The starting design is a 63-residue minibinder aimed at a bacterial YdhG-like domain-containing protein. Nothing here is assayed: every structure and every effect on binding is a model's prediction.

Target: MTNKVDEWYAKDRPWRAELLKLREVLKTTGLGEAFKWNGPCYTGGGGNICAVWSMKENCALAFFKGALLTDSEGVLAAPGANSRSMRTMRFTSVAQIEARADTIRAYAAEAIALEAAGAKVTFDADDLEPPGELTEALEDDPDLREAFDALTPGRRRGWMLHFAGAKQAATRARRVEKARPLILAGKGYNER

Starting binder: MSERKREAIATLRSIYDDFEEEGNEDFEDFDFDALEDDEDLDDDEDMLEKIANFIDFPQMFRQ

The predicted pose of the binder on its target:
Amino acid sequence: MTNKVDEWYAKDRPWRAELLKLREVLKTTGLGEAFKWNGPCYTGGGGNICAVWSMKENCALAFFKGALLTDSEGVLAAPGANSRSMRTMRFTSVAQIEARADTIRAYAAEAIALEAAGAKVTFDADDLEPPGELTEALEDDPDLREAFDALTPGRRRGWMLHFAGAKQAATRARRVEKARPLILAGKGYNER
Amino acid sequence: MSERKREAIATLRSIYDDFEEEGNEDFEDFDFDALEDDEDLDDDEDMLEKIANFIDFPQMFRQ
Repeated sequence: MTNKVDEWYAKDRPWRAELLKLREVLKTTGLGEAFKWNGPCYTGGGGNICAVWSMKENCALAFFKGALLTDSEGVLAAPGANSRSMRTMRFTSVAQIEARADTIRAYAAEAIALEAAGAKVTFDADDLEPPGELTEALEDDPDLREAFDALTPGRRRGWMLHFAGAKQAATRARRVEKARPLILAGKGYNER
Repeated sequence: MSERKREAIATLRSIYDDFEEEGNEDFEDFDFDALEDDEDLDDDEDMLEKIANFIDFPQMFRQ
């Protein structure tokens, strides 16, 4: 019987040769290999360290706490402006992975040590500025403003991340509009 | 719906199931049917950012 990780890597998906080479390198890092969150997940230091992704334009090695890595080679990138923790190393060829094999091993070792030490990415509550679309809706709608202010700080933060996570203003405005009945009911972003 | 989007939704559901098993009350009733209309899941970078934030969600709200 093959396991789910074997099946995932064997599937005819974009960047398959690169993903297989990356798997070979990861096997040299001391990380444990598991199947979690619908894909390969690599563990060490008592926690989850990194995962592998097949994207349209590259394959990616995603370090869950990549923001804590020194990244002396300058090869990590955040998935987007609102990614506080995860960082990715991106590849478009087997040769690129081979060239970075020592870097991958060094970053994995650093990540394992940080996890074993209990290092955590901190999220500053004051870093979140409401997007203009939320501010405008609150100014135009006193009932919404009252309900939003009555939410717990965590629920307000969850909504602000959801709204600010959209790159287009029209999408942000639509998210605020769709959120109104949930906010009036005192609910956070991921509540029904 | 594209295969990529279907896989992204499956990933988010798997993350949610882990947090529900851990008893995280800020994740009590997530609406996975609404994700099919989420246009950010049609773009790889926006999808990965949403997944990254979803993984970080419990730590962000425990302060």

The binder's helix 1 lies against target W37, with acidic side chains reaching target K11, R13 and K36. Helix 3 sets hydrophobic residues on target W53, M55, F64, M86 and F123. Between these helices, acidic loops meet the target's R174, R175 and C-terminal tail.

## Trial 1

Swapping in F27→Y + F30→L + E49→Q + F57→Q is predicted to leave a weaker binder. In helix 3, E49 lies against the target's P79–N82 loop and hydrogen-bonds to its backbone, whereas Q49 only touches target G80. Loop residue L30 keeps the contact with target N190, while Y27 and Q57 merely graze the target. Salt bridges to target K36, K167 and R175 also go. Losing the glutamate's hydrogen bonds may matter, but no mutation is isolated.

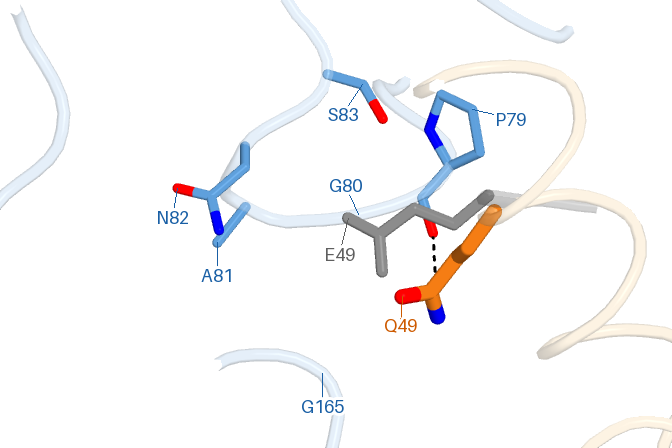
E49→Q beside the target's P79–S83 loop, with the old side chain gray, the new one orange and target residues blue. In every panel, a dashed line is a polar contact in that particular model; a bond that most other predictions lack is treated as absent in the text.

## Trial 2

Computed against the baseline, A8→F is positive for binding. Neither side chain makes steady target contact from this helix 1 position. Elsewhere, binder D40 gains a salt bridge to target R174, but salt bridges to target K36 and R175 are lost. The contacts offer no clear explanation, so the ring may act indirectly, through the binder's own packing. F8 joins the baseline.

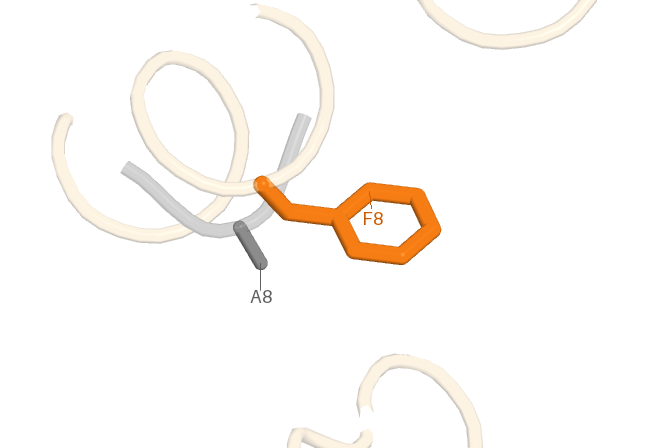
A8→F, with no target residue close enough to draw.

## Trial 3

I'd call R62→K about neutral for predicted binding. Both side chains are positive, and neither holds a target contact from the end of helix 3. Some new packing elsewhere makes no appreciable difference, and the baseline keeps R62.

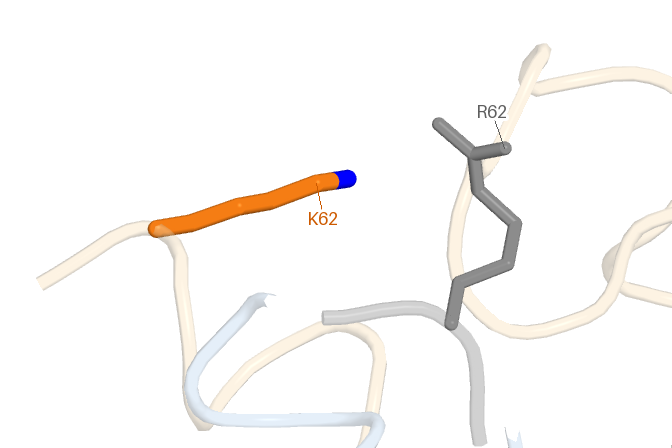
R62→K, with the old binder laid onto the new pose and no target residue nearby.

## Trial 4

What D31→F + D46→E + N53→D + D56→N does to predicted binding is weaken it sharply. The variant has no reliable placement on the target. In the baseline, loop residue D31 forms a salt bridge with target R192 and backbone hydrogen bonds with target N190. In helix 3, D46 pairs with target R175, N53 rests on target L161, and D56 on target F123. Phenylalanine cannot supply D31's charge, a plausible cost, though the blame may be shared.

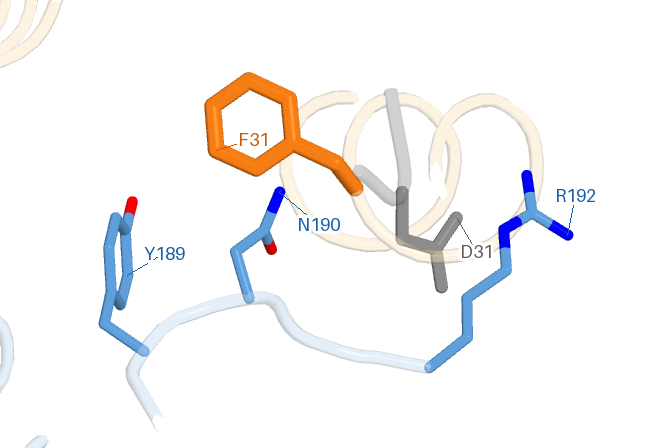
D31→F near target Y189, N190 and R192, with the variant laid onto the earlier pose.

## Trial 5

Swapping in E7→K + I15→L + D18→N + I55→V is expected to leave a much weaker binder. In helix 1, E7's salt bridges to target K11 and R13 give way to a lysine near that arginine's like charge. L15 still touches target W37, but N18 loses the hydrogen bond to it. In helix 3, the smaller V55 no longer reaches target W37 or F64. Repulsion and a loosened hold on the tryptophan could both contribute.

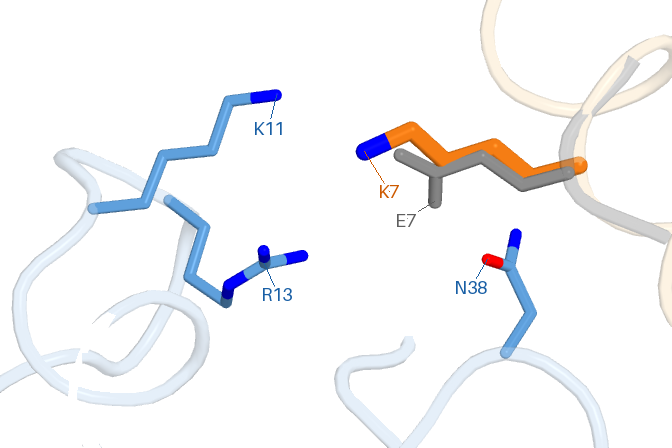
E7→K beside target K11, R13 and N38.

## Trial 6

Against the baseline, D40→A computes as negative for binding. This loop aspartate forms salt bridges with target R174 and K178 and rests on target T171, while alanine only brushes target R175. Binder D46 also loses its salt bridge to R175. This basic patch appears to favor an acidic partner, and D40 stays.

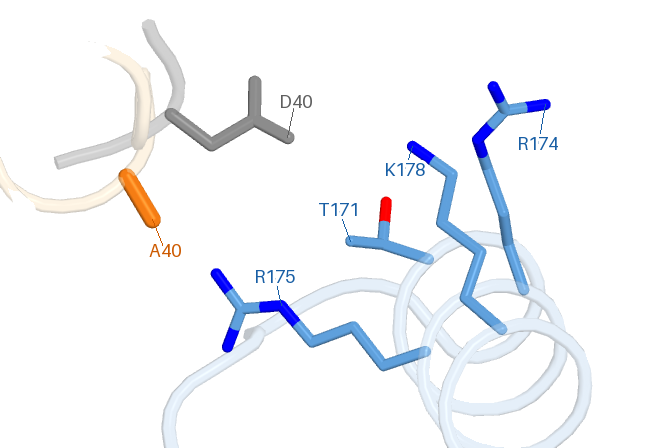
D40→A facing target T171, R174, R175 and K178.

## Trial 7

I'd call A34→K a predicted loser for binding the target. The helix 2 alanine barely reaches target N190. Lysine also grazes target L182 and E191, but forms no salt bridge with the glutamate. These faint contacts do not explain the drop.

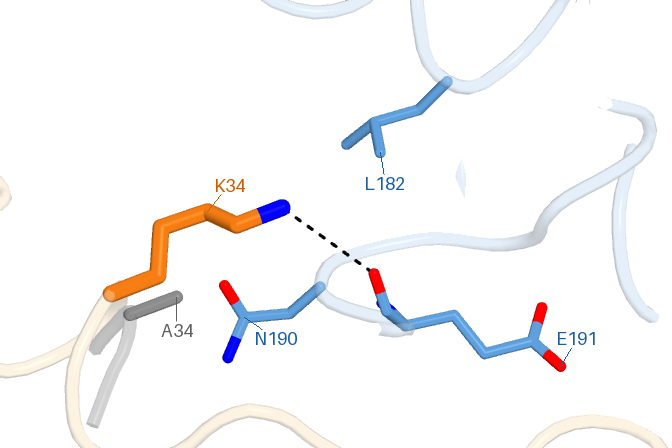
A34→K near target L182, N190 and E191.

## Trial 8

What F30→Q + I51→K + M60→W + Q63→M does to modelled binding is weaken it greatly. No dependable pose emerges, so only the old contacts can be read. Binder F30 lies on target N190, I51 on target W53 and M60 on target L161, while the terminal Q63 hardly touches target P153. A charge at 51 or a bulky ring at 60 could disrupt helix 3's hydrophobic face, but neither is tested alone.

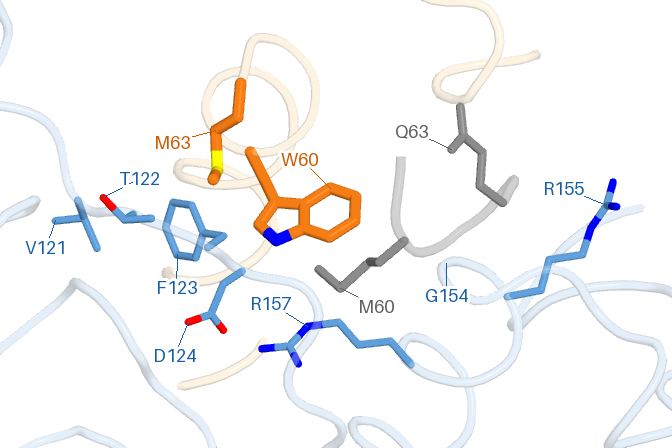
M60→W and Q63→M near target F123, G154 and R157, with the variant laid onto the earlier pose.

## Trial 9

Swapping in D31→Y is predicted to leave a far weaker binder. This mutation alone is enough to make the pose uncertain. Tyrosine cannot replace the salt bridge to target R192, and its bulk may disturb the backbone pairing with target N190. Together with trial 4, this suggests that an aromatic ring is a poor substitute for the acid in this loop arrangement.

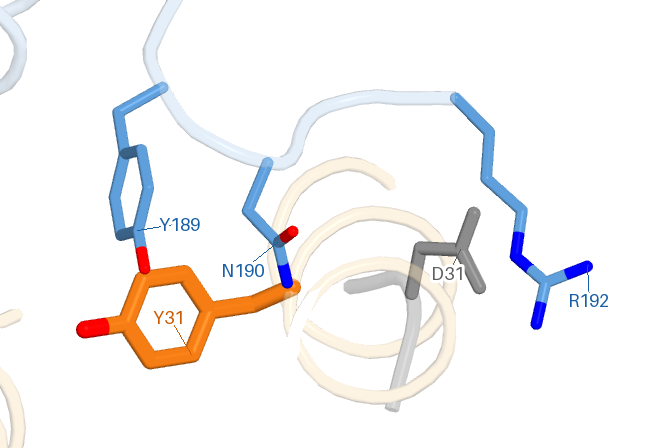
D31→Y near target Y189, N190 and R192, with the variant laid onto the earlier pose.

## Trial 10

Computed against the baseline, R4→K + L48→F + E49→Q + D56→N is strongly negative for binding. Again the binder finds no convincing position. In the baseline, helix 1's R4 touches target K56. In helix 3, L48 nestles among target W53, M55, P79 and M86, E49 hydrogen-bonds to target N82 and S83, and D56 rests on target F123. Phenylalanine may crowd the pocket. E49→Q and D56→N each recur from an earlier losing set, though neither is isolated.

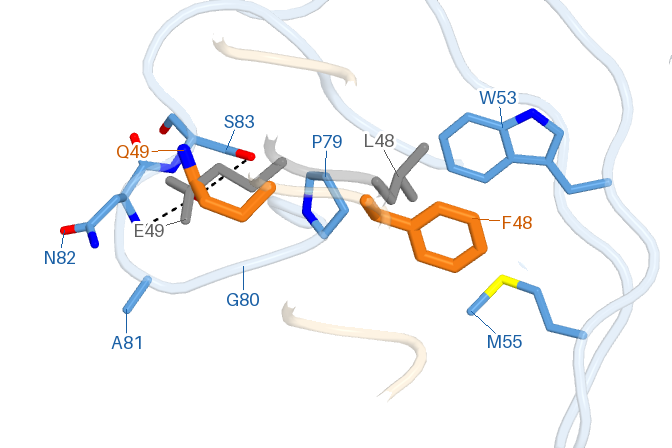
E49→Q and L48→F beside target W53, M55 and the P79–S83 loop.

## Trial 11

I'd call L48→E a heavy loser for predicted binding. Glutamate still touches target W53, M55 and P79 and adds a salt bridge to target R90, but loses target M86. Binder T11 also lets go of target W37. The new ion pair probably cannot repay the cost of burying a charge in a hydrophobic pocket.

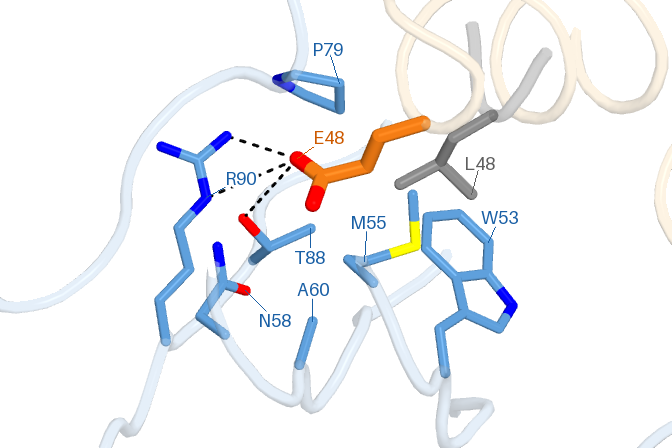
L48→E among target W53, M55, P79 and R90.

## Trial 12

What N53→D does to predicted binding is leave it about as is. The helix 3 aspartate keeps asparagine's contact with target L161 and adds a salt bridge to target R157. That bridge may only offset the cost of a charge beside leucine. The baseline keeps N53.

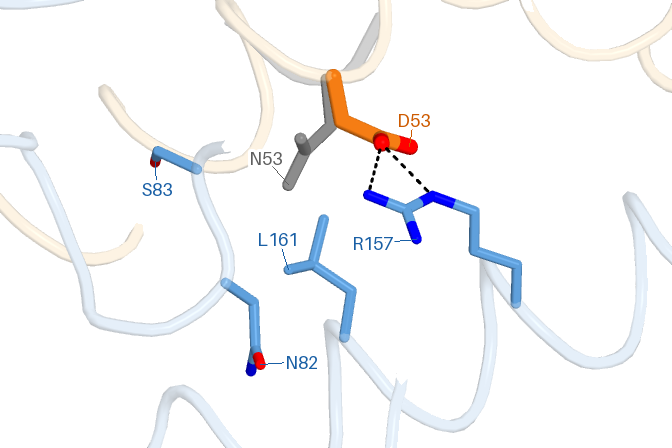
N53→D near target N82, S83, R157 and L161.

## Trial 13

Swapping in E7→D + K50→F + F57→L + F61→M is expected to leave a much stronger binder. In helix 3, F50 makes no steady contact, giving up K50's hydrogen bond to target H162 but removing a positive charge near target R175. Where neither phenylalanine held a contact, L57 now meets target Y189, and M61 meets target G188 and E191. In helix 1, D7 trades the salt bridges to target K11 and R13 for a backbone hydrogen bond to target N38.

The hold on the target's tail also moves: binder D29 and D31 lose backbone hydrogen bonds, while E25 and D26 gain them with target R192. Relieved repulsion and new packing are plausible causes, but the credit cannot be divided. All four mutations enter the baseline.

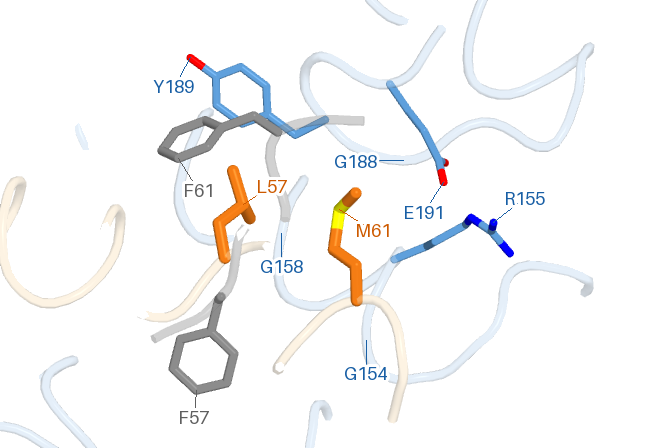
F61→M and F57→L near target G188, Y189 and E191, with the old binder laid onto the new pose.

## Trial 14

Against the new baseline, D29→E computes as roughly flat for binding. Either acid only skims target N190, so the extra length seems to offer this loop position little. D29 stays.

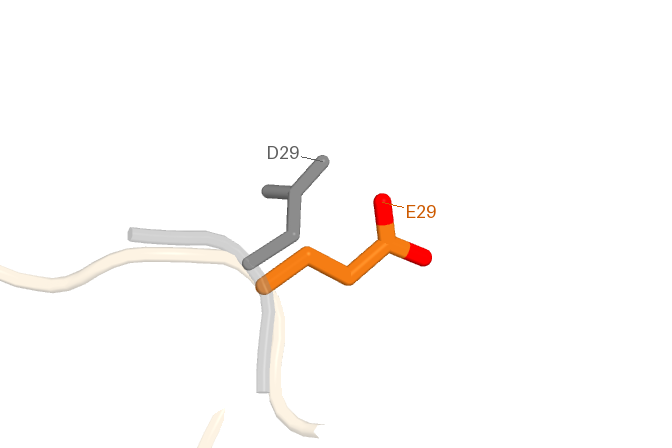
D29→E, with no target residue close enough to draw.

## Trial 15

On this baseline, I'd call N53→D a predicted loser for binding. Aspartate still touches target L161, but the salt bridge to target R157 seen in trial 12 is absent. Binder E25 and D26 also lose their backbone bonds to target R192. An uncompensated charge could explain why the same mutation now costs something.

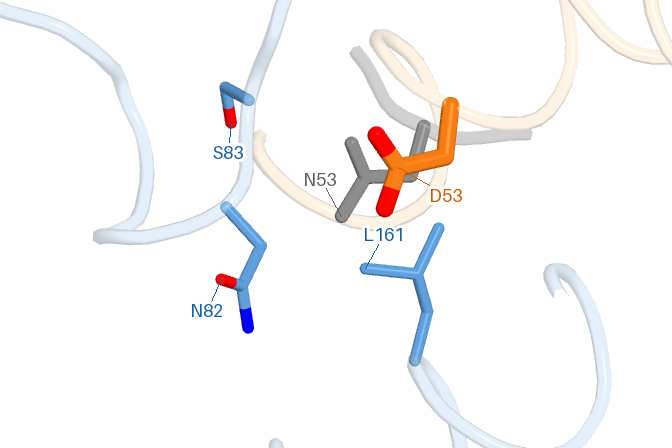
N53→D near target N82, S83 and L161.

## Trial 16

What R4→D + D7→Q + D40→L + N53→I does to modelled binding is weaken it. D4 gives up R4's hydrogen bond to target S54 and its packing on target M55. Loop residue L40 loses D40's hydrogen bonds to target K167 and Q168. Q7 keeps the backbone bond to target N38, and I53 touches target N82 as well as L161. The pose shifts, and salt bridges to target K11 and K36 disappear. No single cause is isolated, though replacing D40 also costs in trial 6.

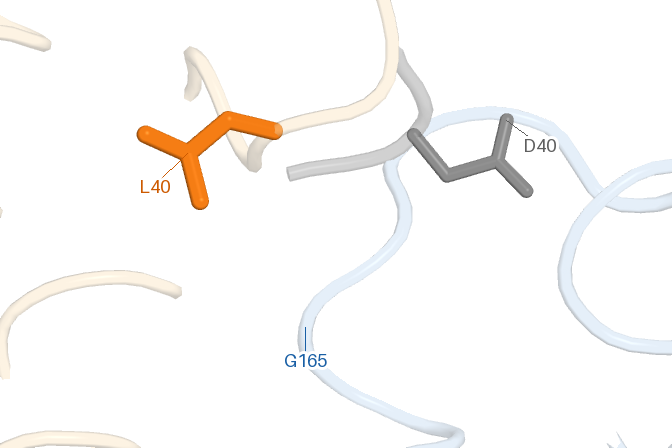
D40→L near target G165, with the old binder laid onto the new pose.

## The final design

The best design comes from trial 13 and carries E7→D + A8→F + K50→F + F57→L + F61→M. It is predicted to bind far better than the start, with a confidently modelled interface.

Final binder: MSERKRDFIATLRSIYDDFEEEGNEDFEDFDFDALEDDEDLDDDEDMLEFIANFIDLPQMMRQ

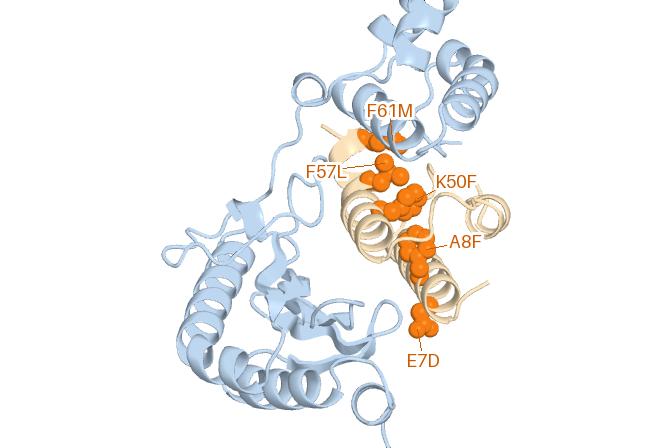
The final complex, with the target pale blue, the binder pale orange and side chains that differ from the start as orange spheres.

## What this target wants

The predictions favor a hydrophobic face on helix 3: binder L48, I51, I55 and M60 against target W53, M55, W37, F64, F123 and L161. The best design extends it with L57 and M61 on the target's tail. Helix 1 surrounds target W37 with T11, S14, I15 and D18, while R4 holds target S54–K56.

Around this core, the predictions favor acids: binder D40 toward the target's basic K167–K178 stretch, E49 at the target's P79–S83 loop, and D18 toward target K36. Binder positions 29 and 62 tolerate conservative swaps, and phenylalanine is favored over alanine at 8 despite making no steady contact.

The predictions argue against a charge at binder position 48, a lysine at 34, an unpaired acid at 53, and an aromatic at 31 while that residue holds the target's tail. Less directly, they disfavor lysines near target R13 and R175. A new salt bridge alone is no assurance of better predicted binding.